Substitutions in an antibody Fv directed at a staphylococcal helix-turn-helix protein

The target was a helix-turn-helix domain-containing protein from Staphylococcus, possibly a single domain of it: MTKRKNRDLIKFGSIVREHRMNLSLKKDTRSYFLDDRVRQGLIEYEDLSVKTLTNIENGYNLPSLSTLKILSTALEIDFFQLLADVYDYIPRQ

The starting Fv, numbered sequentially along each chain, was: VH: EVQLVESGGGLVQPGGSLRLSCAASGFTFSRKRMHWVRQAPGKGLEWVSAINAKGDEIYYADSVKGRFTISRDNSKNTLYLQMNSLRAEDTAVYYCARLTFDIINGEVITHVWGQGTLVTVSS VL: DIQMTQSPSSLSASVGDRVTITCQASQDIEDELNWYQQKPGKAPKLLIYDADELQTGVPSRFSGSGSGTDFTFTISSLQPEDIATYYCQQAYDFPRTFGQGTKVEIK

Predicted complex (target, then binder):
């Protein structure tokens, strides 16, 4: 099975990565981000894996609406603002 | 067009001070962590310092701690490096860099480096 | 601080050869490793991020692999324009650190 990047999803994922990086946490890693968000009570351990976050940020996967809601909470951004930020990069097909 | 332009390099005596500036354009500077990276003549890259978007989280390489101070003025889109107690081993080209991706007008923009400014510390 | 040990320090190869450069971290850095290309008189250019992700616009002959502490950078078929110094750099923690660099030349 071959992973393939989507051009719109690269842009979508770059926005998600930018929001994560703008939190300015002690470490920039995805594992630290998720562990930190669980410690802050913003998400549960099962809500989002490092692999899922990596695939979203690197343009391999479009997150579900449920995952996008989890992301908005983890990123400390209003869900509708996050959706507006990524709207133009949601593939139609 | 995304640009980083360093200035303020020059010749300085050991023990002296110098302030570098980096003018940023073409992206939202106030939202980006910024870095200084240096390269001594004929040598490899050495990371020097970073400052977060707000300016309240700052890191230094051990080789410069206590002597160098990174700062930013987001109203002027400018990054600074104040270098004090300069030593011969600080002689290098100093690069300003944005070491993350950005989206500008629907396009993903990679890491951005300036052209560098030379600092020479010599008697 | 995380030390990055890069090898070899230099190499010479013929056009069309496979070139391999390795980078070892002093501790587990997950996949937080970048590879840069630097040509004389120029700023570095990002080729690969997250250990194995090819930057957009970079030719497919460049690749990276590895995770944890051991990383490999490969040019599958060396071209004349690939003459440069290559650096690995960890983005796992502060301070950031670079490998010592590998100068690649054509025979």
């Amino acid at each position: 099975m071959t992973k393939r990047k989507n051009r719109d999803l690269i842009k979508f994922g770059s926005i998600v990565r930018e929001h994560r990086m703008n939190l300015s946490l002690k470490k920039d890693t995805r594992s630290y981000f998720l562990d930190d968000r669980v410690r802050q009570g913003l998400i549960e351990y099962e809500d989002l894996s490092v692999k899922t976050l990596t695939n979203i940020e690197n343009g391999y996967n479009l997150p579900s609406l449920s995952t996008l809601k989890i992301l908005s909470t983890a990123l400390e951004i209003d869900f509708f603002q996050l959706l507006a930020d990524v709207y133009d990069y949601i593939p139609r097909q | 067009e995304v640009q980083l332009v360093e200035s303020g390099g020059g010749l300085v005596q050991p023990g002296g001070s110098l302030r570098l500036s980096c003018a940023a354009s073409g992206f939202t500077f106030s939202r980006k962590r910024m870095h200084w990276v240096r390269q001594a003549p004929g040598k490899g890259l050495e990371w020097v310092s970073a400052i977060n978007a707000k300016g309240d989280e700052i890191y230094y390489a051990d080789s410069v701690k206590g002597r160098f101070t990174i700062s930013r003025d987001n109203s002027k889109n400018t990054l600074y490096l104040q270098m004090n107690s300069l030593r011969a081993e600080d002689t290098a080209v100093y690069y300003c860099a944005r070491l993350t991706f950005d989206i500008i007008n629907g396009e993903v923009i990679t890491h951005v480096w300036g052209q560098g400014t030379l600092v020479t510390v010599s008697s | 601080d995380i030390q990055m040990t890069q090898s070899p320090s230099s190499l010479s190869a013929s056009v069309g050869d496979r070139v391999t450069i390795t980078c070892q971290a002093s501790q587990d850095i997950e996949d937080e490793l970048n590879w840069y290309q630097q040509k004389p008189g120029k700023a570095p250019k990002l080729l690969i991020y997250d250990a194995d992700e090819l930057q957009t616009g970079v030719p497919s002959r460049f690749s990276g692999s590895g995770s944890g502490t051991d990383f490999t950078f490969t040019i599958s078929s060396l071209q004349p324009e690939d003459i440069a110094t290559y650096y690995c750099q960890q983005a796992y923690d502060f301070p950031r650190t670079f490998g010592q660099g590998t100068k690649v030349e054509i025979k």

All structures and changes in binding described here were predictions, not measurements.

Relative to the starting design, which served as the first reference, light p.Tyr92Arg was predicted to strongly disfavor complex formation. The CDR-L3 tyrosine had packed against Thr29 in a target loop, whereas the mutant could not be placed reliably. A flexible, charged arginine probably made a poor replacement for the ring, especially near target Lys27. The substitution was discarded.

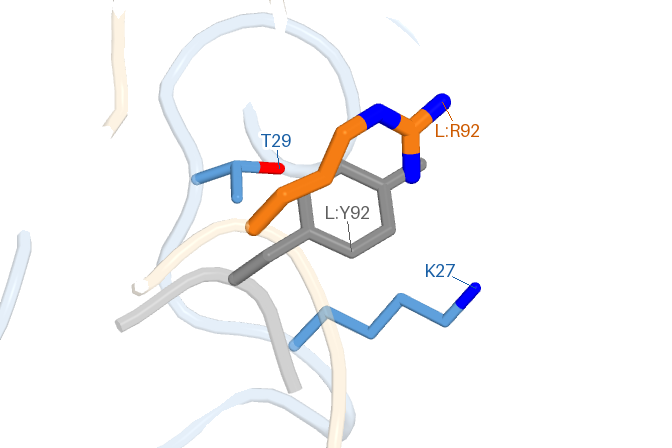
Light p.Tyr92Arg near target Lys27 and Thr29, with the old side chain gray, the new one orange and target residues blue. Only one of the repeated predictions is pictured each time, with dashes for its possible hydrogen bonds; a bond that most other predictions lack is treated as absent in the text.

Heavy p.Gly106Phe + light p.Asp93Tyr rendered the binder much less potent in the prediction, and neither was kept. Heavy Gly106 had formed a backbone hydrogen bond to target Lys11, and light Asp93 had rested against target Lys27. With aromatic rings at both sites, no dependable complex emerged. Either ring might have crowded the interface.

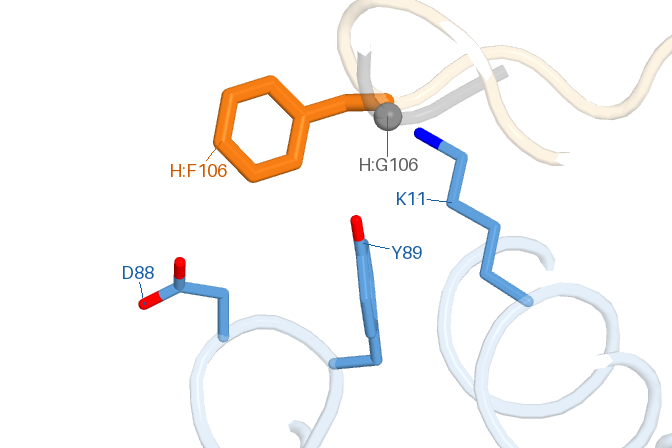
Heavy p.Gly106Phe with target Lys11, Asp88 and Tyr89.

With heavy p.Ile103Met + light p.Tyr49His, predicted binding was essentially flat, so the reference stood. In CDR-H3, isoleucine had packed on Ser14 and Ile15 of a target helix. The longer methionine touched target Lys11, Ile15 and Tyr89, and its backbone hydrogen-bonded to Glu18. At light framework position 49, a hydrogen bond to target Lys5 gave way to one to Asn58.

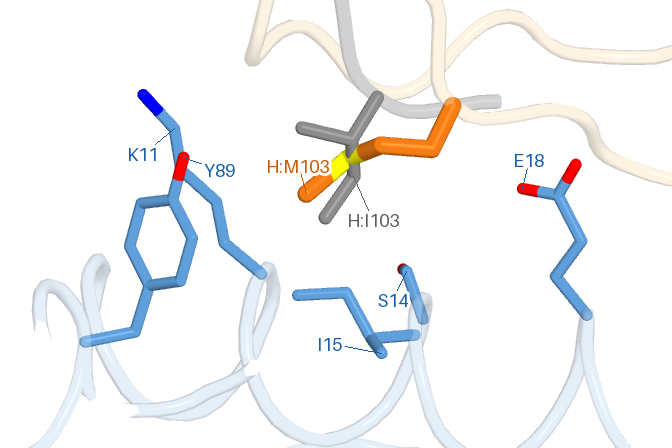
Heavy p.Ile103Met among target Lys11, Ser14, Ile15, Glu18 and Tyr89.

Provided heavy p.Asp102Glu + p.Ile103Val were present, the binder's hold was expected to tighten. Heavy Glu102 remained near the like charge of target Glu18, but its longer side chain now packed against that residue. Heavy Val103 preserved the contacts with target Ser14 and Ile15 and added a backbone hydrogen bond to Glu18. This closer fit apparently outweighed the loss of the salt bridge from heavy Glu107 to target Lys11. The pair became part of the reference.

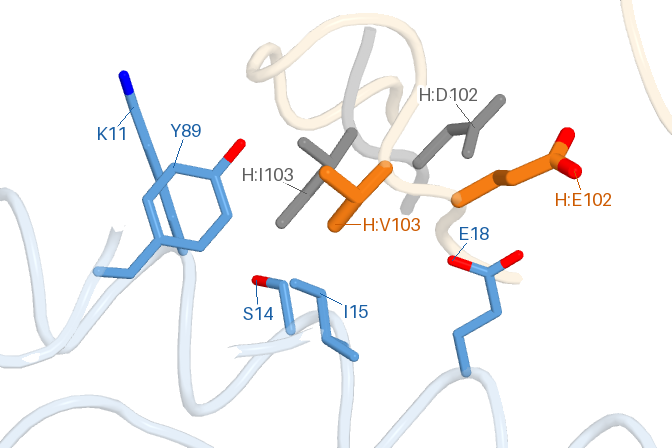
Heavy p.Asp102Glu + p.Ile103Val beside target Lys11, Ser14, Ile15, Glu18 and Tyr89.

Once heavy p.Val103Asp + light p.Asp93Gly were in the sequence, computed affinity was far lower, and the mutant, whose placement was uncertain, was rejected. Aspartate would bring a charge to the valine's site by target Ile15 and acidic Glu18. Glycine would remove the packing and salt bridge that light Asp93 made with target Lys27 in the reference. Either could explain the result.

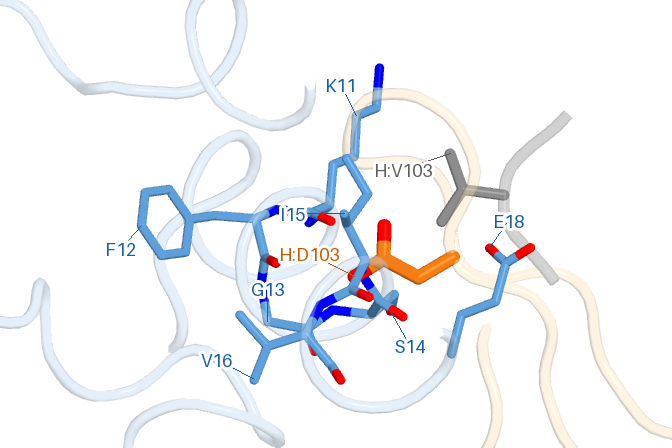
Heavy p.Val103Asp laid onto the earlier design's pose, with target residues Lys11 through Val16 and Glu18.

For the binder carrying heavy p.Thr100Val + p.Val103Ile, modelled association was disfavored relative to the reference. Heavy Val100 packed on target Met21, which threonine had only grazed, and heavy Ile103 added target Lys11 to the valine's contacts. However, heavy Glu102 no longer packed on target Glu18, suggesting that the loop had shifted. Both substitutions were dropped.

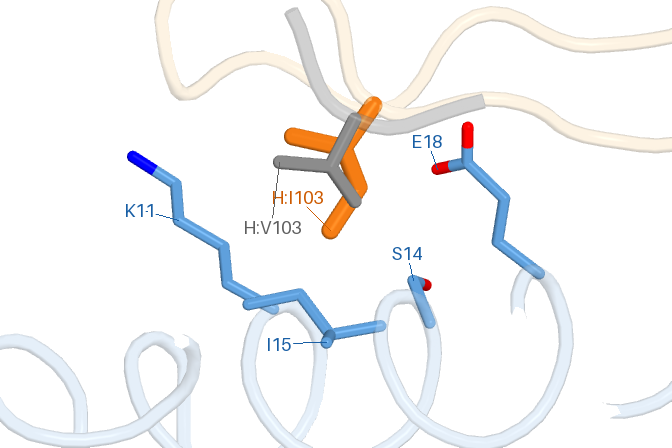
Heavy p.Val103Ile with target Lys11, Ser14, Ile15 and Glu18.

Heavy p.Arg31Ile seemed, by prediction, to leave complex formation largely unaffected and was not adopted. Arginine and isoleucine both packed against target Asn22, so this CDR-H1 contact apparently needed no positive charge.

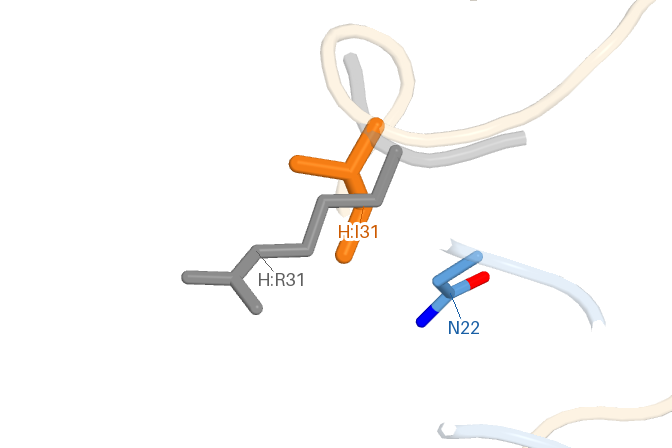
Heavy p.Arg31Ile next to target Asn22.

Heavy p.Phe101Tyr was predicted to make the binder less potent than the reference. Phenylalanine had lightly brushed target Arg17 and Glu18, whereas tyrosine packed on Ser14 and Arg17 and hydrogen-bonded to Arg17. These added contacts did not explain the decline, although removing water from the hydroxyl may have cost more than the bond returned. Phenylalanine stayed.

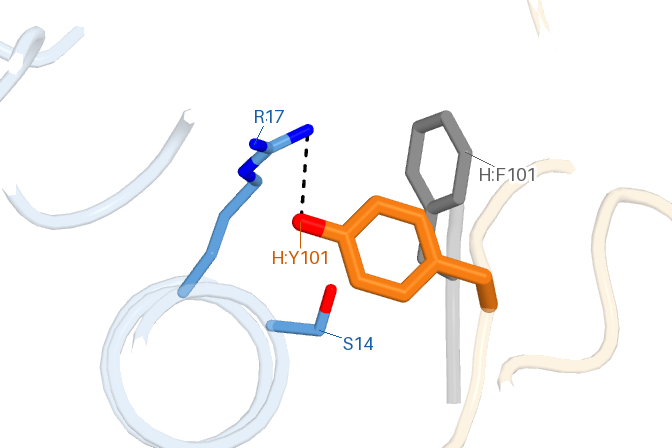
Heavy p.Phe101Tyr with target Ser14 and Arg17.

Heavy p.Arg33Asp + light p.Asp93Glu sent predicted binding sharply down, leaving no credible binding arrangement, and were set aside. Heavy Arg33 in CDR-H1 had formed a salt bridge with target Asp28 and a hydrogen bond to the backbone of Leu25, neither of which aspartate was suited to make. Light Glu93 kept the charge that had paired with target Lys27, making the charge reversal the likelier cause.

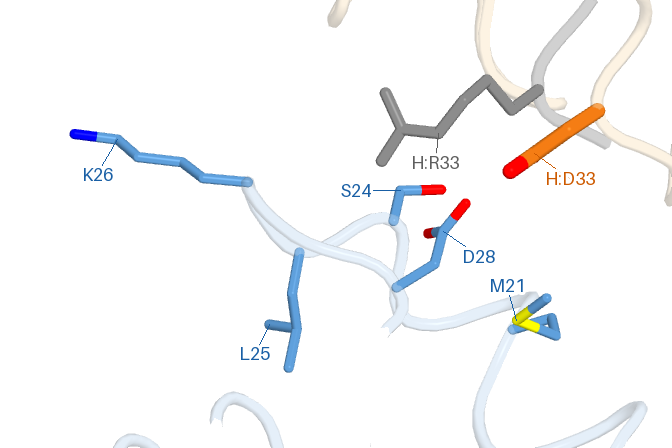
Heavy p.Arg33Asp near target Met21, Ser24, Leu25, Lys26 and Asp28.

With heavy p.Arg33Glu alone, the binder's hold was expected to loosen greatly. Again the complex could not be modelled with confidence, so a change at this position was sufficient by itself. Glutamate presumably repelled target Asp28 and had no donor for the Leu25 backbone. Arginine was retained.

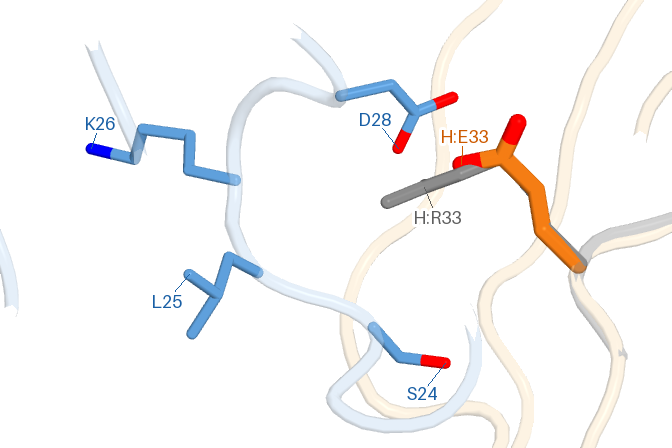
Heavy p.Arg33Glu laid onto the earlier design's pose, with target Ser24, Leu25, Lys26 and Asp28.

After heavy p.Gly106Asp + light p.Asp50Glu were introduced, computed affinity was about the same, and the reference was unchanged. Heavy Asp106 kept the backbone bond to target Lys11 while packing on and hydrogen-bonding to Tyr89. Light Glu50 in CDR-L2 reproduced aspartate's salt bridge with target Arg30 and hydrogen bond to Asn58. Heavy Tyr59 lost its bond to the target Lys26 backbone, perhaps offsetting any gain.

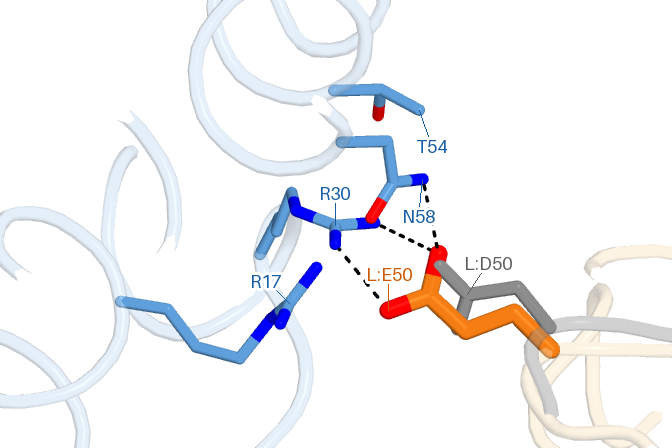
Light p.Asp50Glu with target Arg17, Arg30, Thr54 and Asn58.

For the mutant carrying heavy p.Arg33Gly + light p.Asp93Pro, predicted association was heavily disfavored, with no trustworthy structure for the complex. The pair removed the side chains that had formed salt bridges with target Asp28 and Lys27, and could also have altered the shape of both binder loops. It was not carried forward.

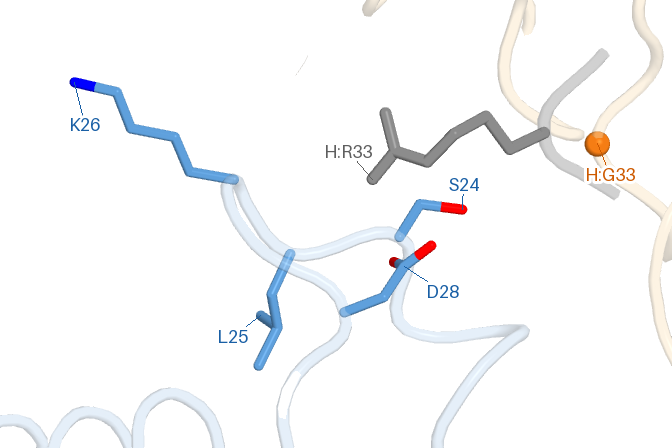
Heavy p.Arg33Gly beside target Ser24, Leu25, Lys26 and Asp28.

Relative to the reference, heavy p.Arg31Thr + light p.Ala91Ser appeared to favor complex formation in the model, and both were adopted. Heavy Thr31 touched target Asn22 more lightly than arginine had, while light Ser91, like alanine, only skimmed target Thr29. The contacts did not account for the gain, and neither substitution could be credited alone.

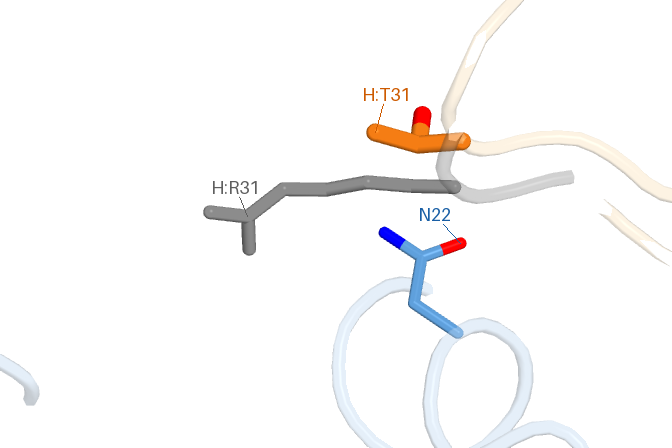
Heavy p.Arg31Thr next to target Asn22.

Heavy p.Glu102Asp + light p.Leu54Met made the binder less potent by prediction and were discarded. The shorter aspartate stayed near the charge of target Glu18 but no longer packed on it, and heavy Val103 lost its backbone bond to that residue. Light position 54 remained in marginal contact with target Lys5, so the heavy chain substitution was the more plausible cause.

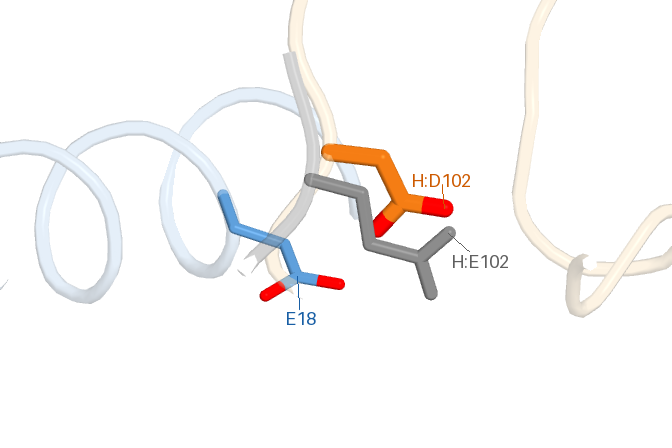
Heavy p.Glu102Asp facing target Glu18.

With light p.Glu32Asn, predicted binding was up, and this mutant became the reference. Both side chains packed on target Thr29, so the contact itself offered no explanation. Glutamate had made no salt bridge with the target, and a smaller, neutral amide may have been easier to bury among the acidic residues of CDR-L1.

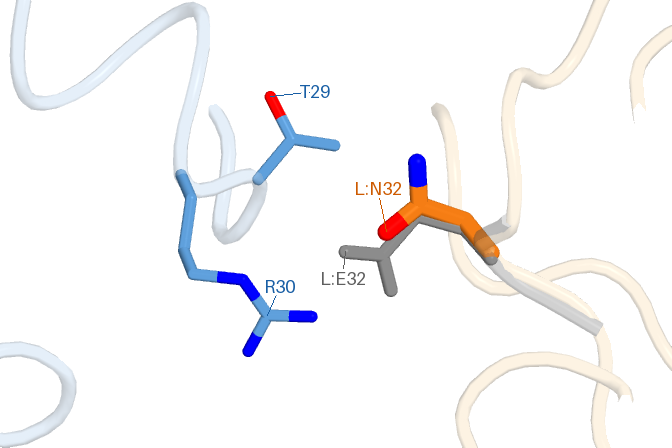
Light p.Glu32Asn with target Thr29 and Arg30.

When light p.Glu53Phe was present, the modelled hold loosened considerably. The CDR-L2 glutamate had formed a salt bridge with target Lys5, hydrogen-bonded to Tyr60, and packed on Asn58 and Tyr60. Phenylalanine packed against all of these and Thr54 but made neither polar bond. Light Leu54 gained contact with target Thr2, while light Asp31 lost its salt bridge with target Arg30. Broader packing apparently could not replace the polar pairing, and glutamate was kept.

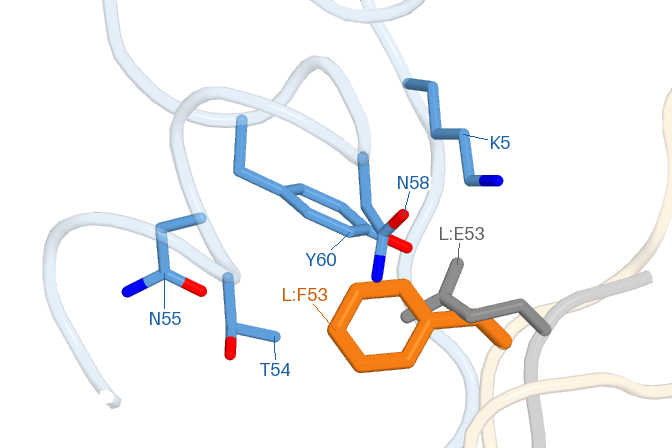
Light p.Glu53Phe among target Lys5, Thr54, Asn55, Asn58 and Tyr60.

Once heavy p.Glu57Leu + light p.Arg96Tyr were in the sequence, predicted affinity was higher, and both entered the reference. In CDR-H2, glutamate had only grazed target Ser24, Leu25 and Lys26, whereas leucine packed on Lys26, plausibly along its hydrocarbon stem. Heavy Asn52 also came to rest on target Ser24. Light Tyr96 replaced a salt bridge to target Asp28 with a hydrogen bond, which perhaps sufficed because heavy Arg33 already supplied a countercharge.

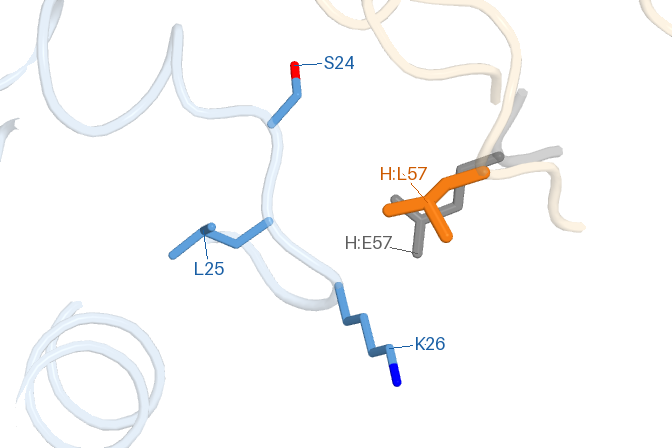
Heavy p.Glu57Leu with target Ser24, Leu25 and Lys26.

For the binder carrying heavy p.Glu102Ile + light p.Glu30Gln, computed association was roughly on par with the reference, which was retained. Heavy Ile102 packed on target Glu18 without the like charge, and light Gln30 preserved the hydrogen bond to target Ser31. Heavy Arg33 and Thr100 gained packing on target Asp28 and Met21, respectively. These gains may have been cancelled by the loss of the heavy Asn52 contact with target Ser24 and the light Asp31 salt bridge with target Arg30.

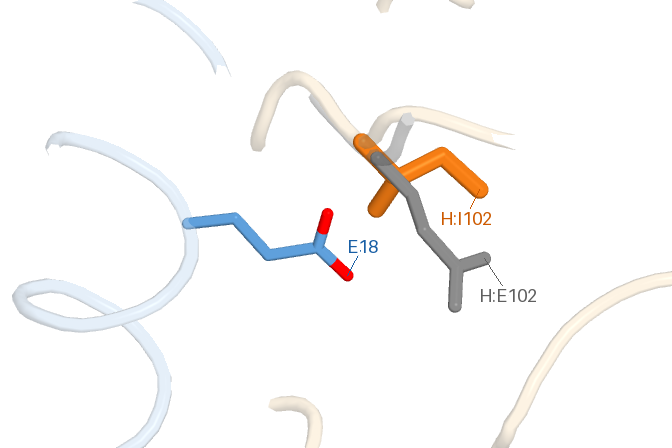
Heavy p.Glu102Ile facing target Glu18.

The best design combined heavy p.Arg31Thr + p.Glu57Leu + p.Asp102Glu + p.Ile103Val with light p.Glu32Asn + p.Ala91Ser + p.Arg96Tyr. Its interface was modelled with confidence, and it was predicted to bind far better than the starting Fv.

Its sequence was: VH: EVQLVESGGGLVQPGGSLRLSCAASGFTFSTKRMHWVRQAPGKGLEWVSAINAKGDLIYYADSVKGRFTISRDNSKNTLYLQMNSLRAEDTAVYYCARLTFEVINGEVITHVWGQGTLVTVSS VL: DIQMTQSPSSLSASVGDRVTITCQASQDIEDNLNWYQQKPGKAPKLLIYDADELQTGVPSRFSGSGSGTDFTFTISSLQPEDIATYYCQQSYDFPYTFGQGTKVEIK

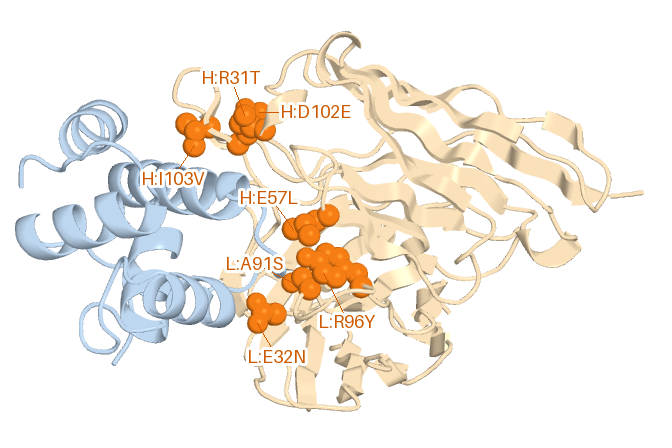
The whole final complex, with the target pale blue, the binder pale orange and side chains that differ from the start shown as orange spheres.

Along the target loop from Ser24 to Thr29, the predictions favored arginine at heavy 33 to engage Asp28 and the Leu25 backbone, and tyrosine at light 92 with neutral asparagine at light 32 against Thr29. Leucine at heavy 57 against Lys26 and tyrosine at light 96 toward Asp28 were favorable as a pair. Light Asp93 complemented target Lys27, although it was never replaced alone. The basic target residues Lys5 and Arg30 were best met by acids, at light 53 and at light 31 and 50, respectively.

On the target helix from Lys11 to Asn22, the preferred design placed a compact hydrophobic residue at heavy 103 against Ser14 and Ile15, and phenylalanine at heavy 101 by Arg17. Target Glu18 formed a salt bridge with heavy Lys32 and seemed to suit a side chain able to pack against it at heavy 102, whether glutamate or isoleucine. The predictions argued against an acid at heavy 33, arginine at light 92, a hydroxyl on the heavy 101 ring, and exchanging the polar bonds of light 53 for aromatic bulk.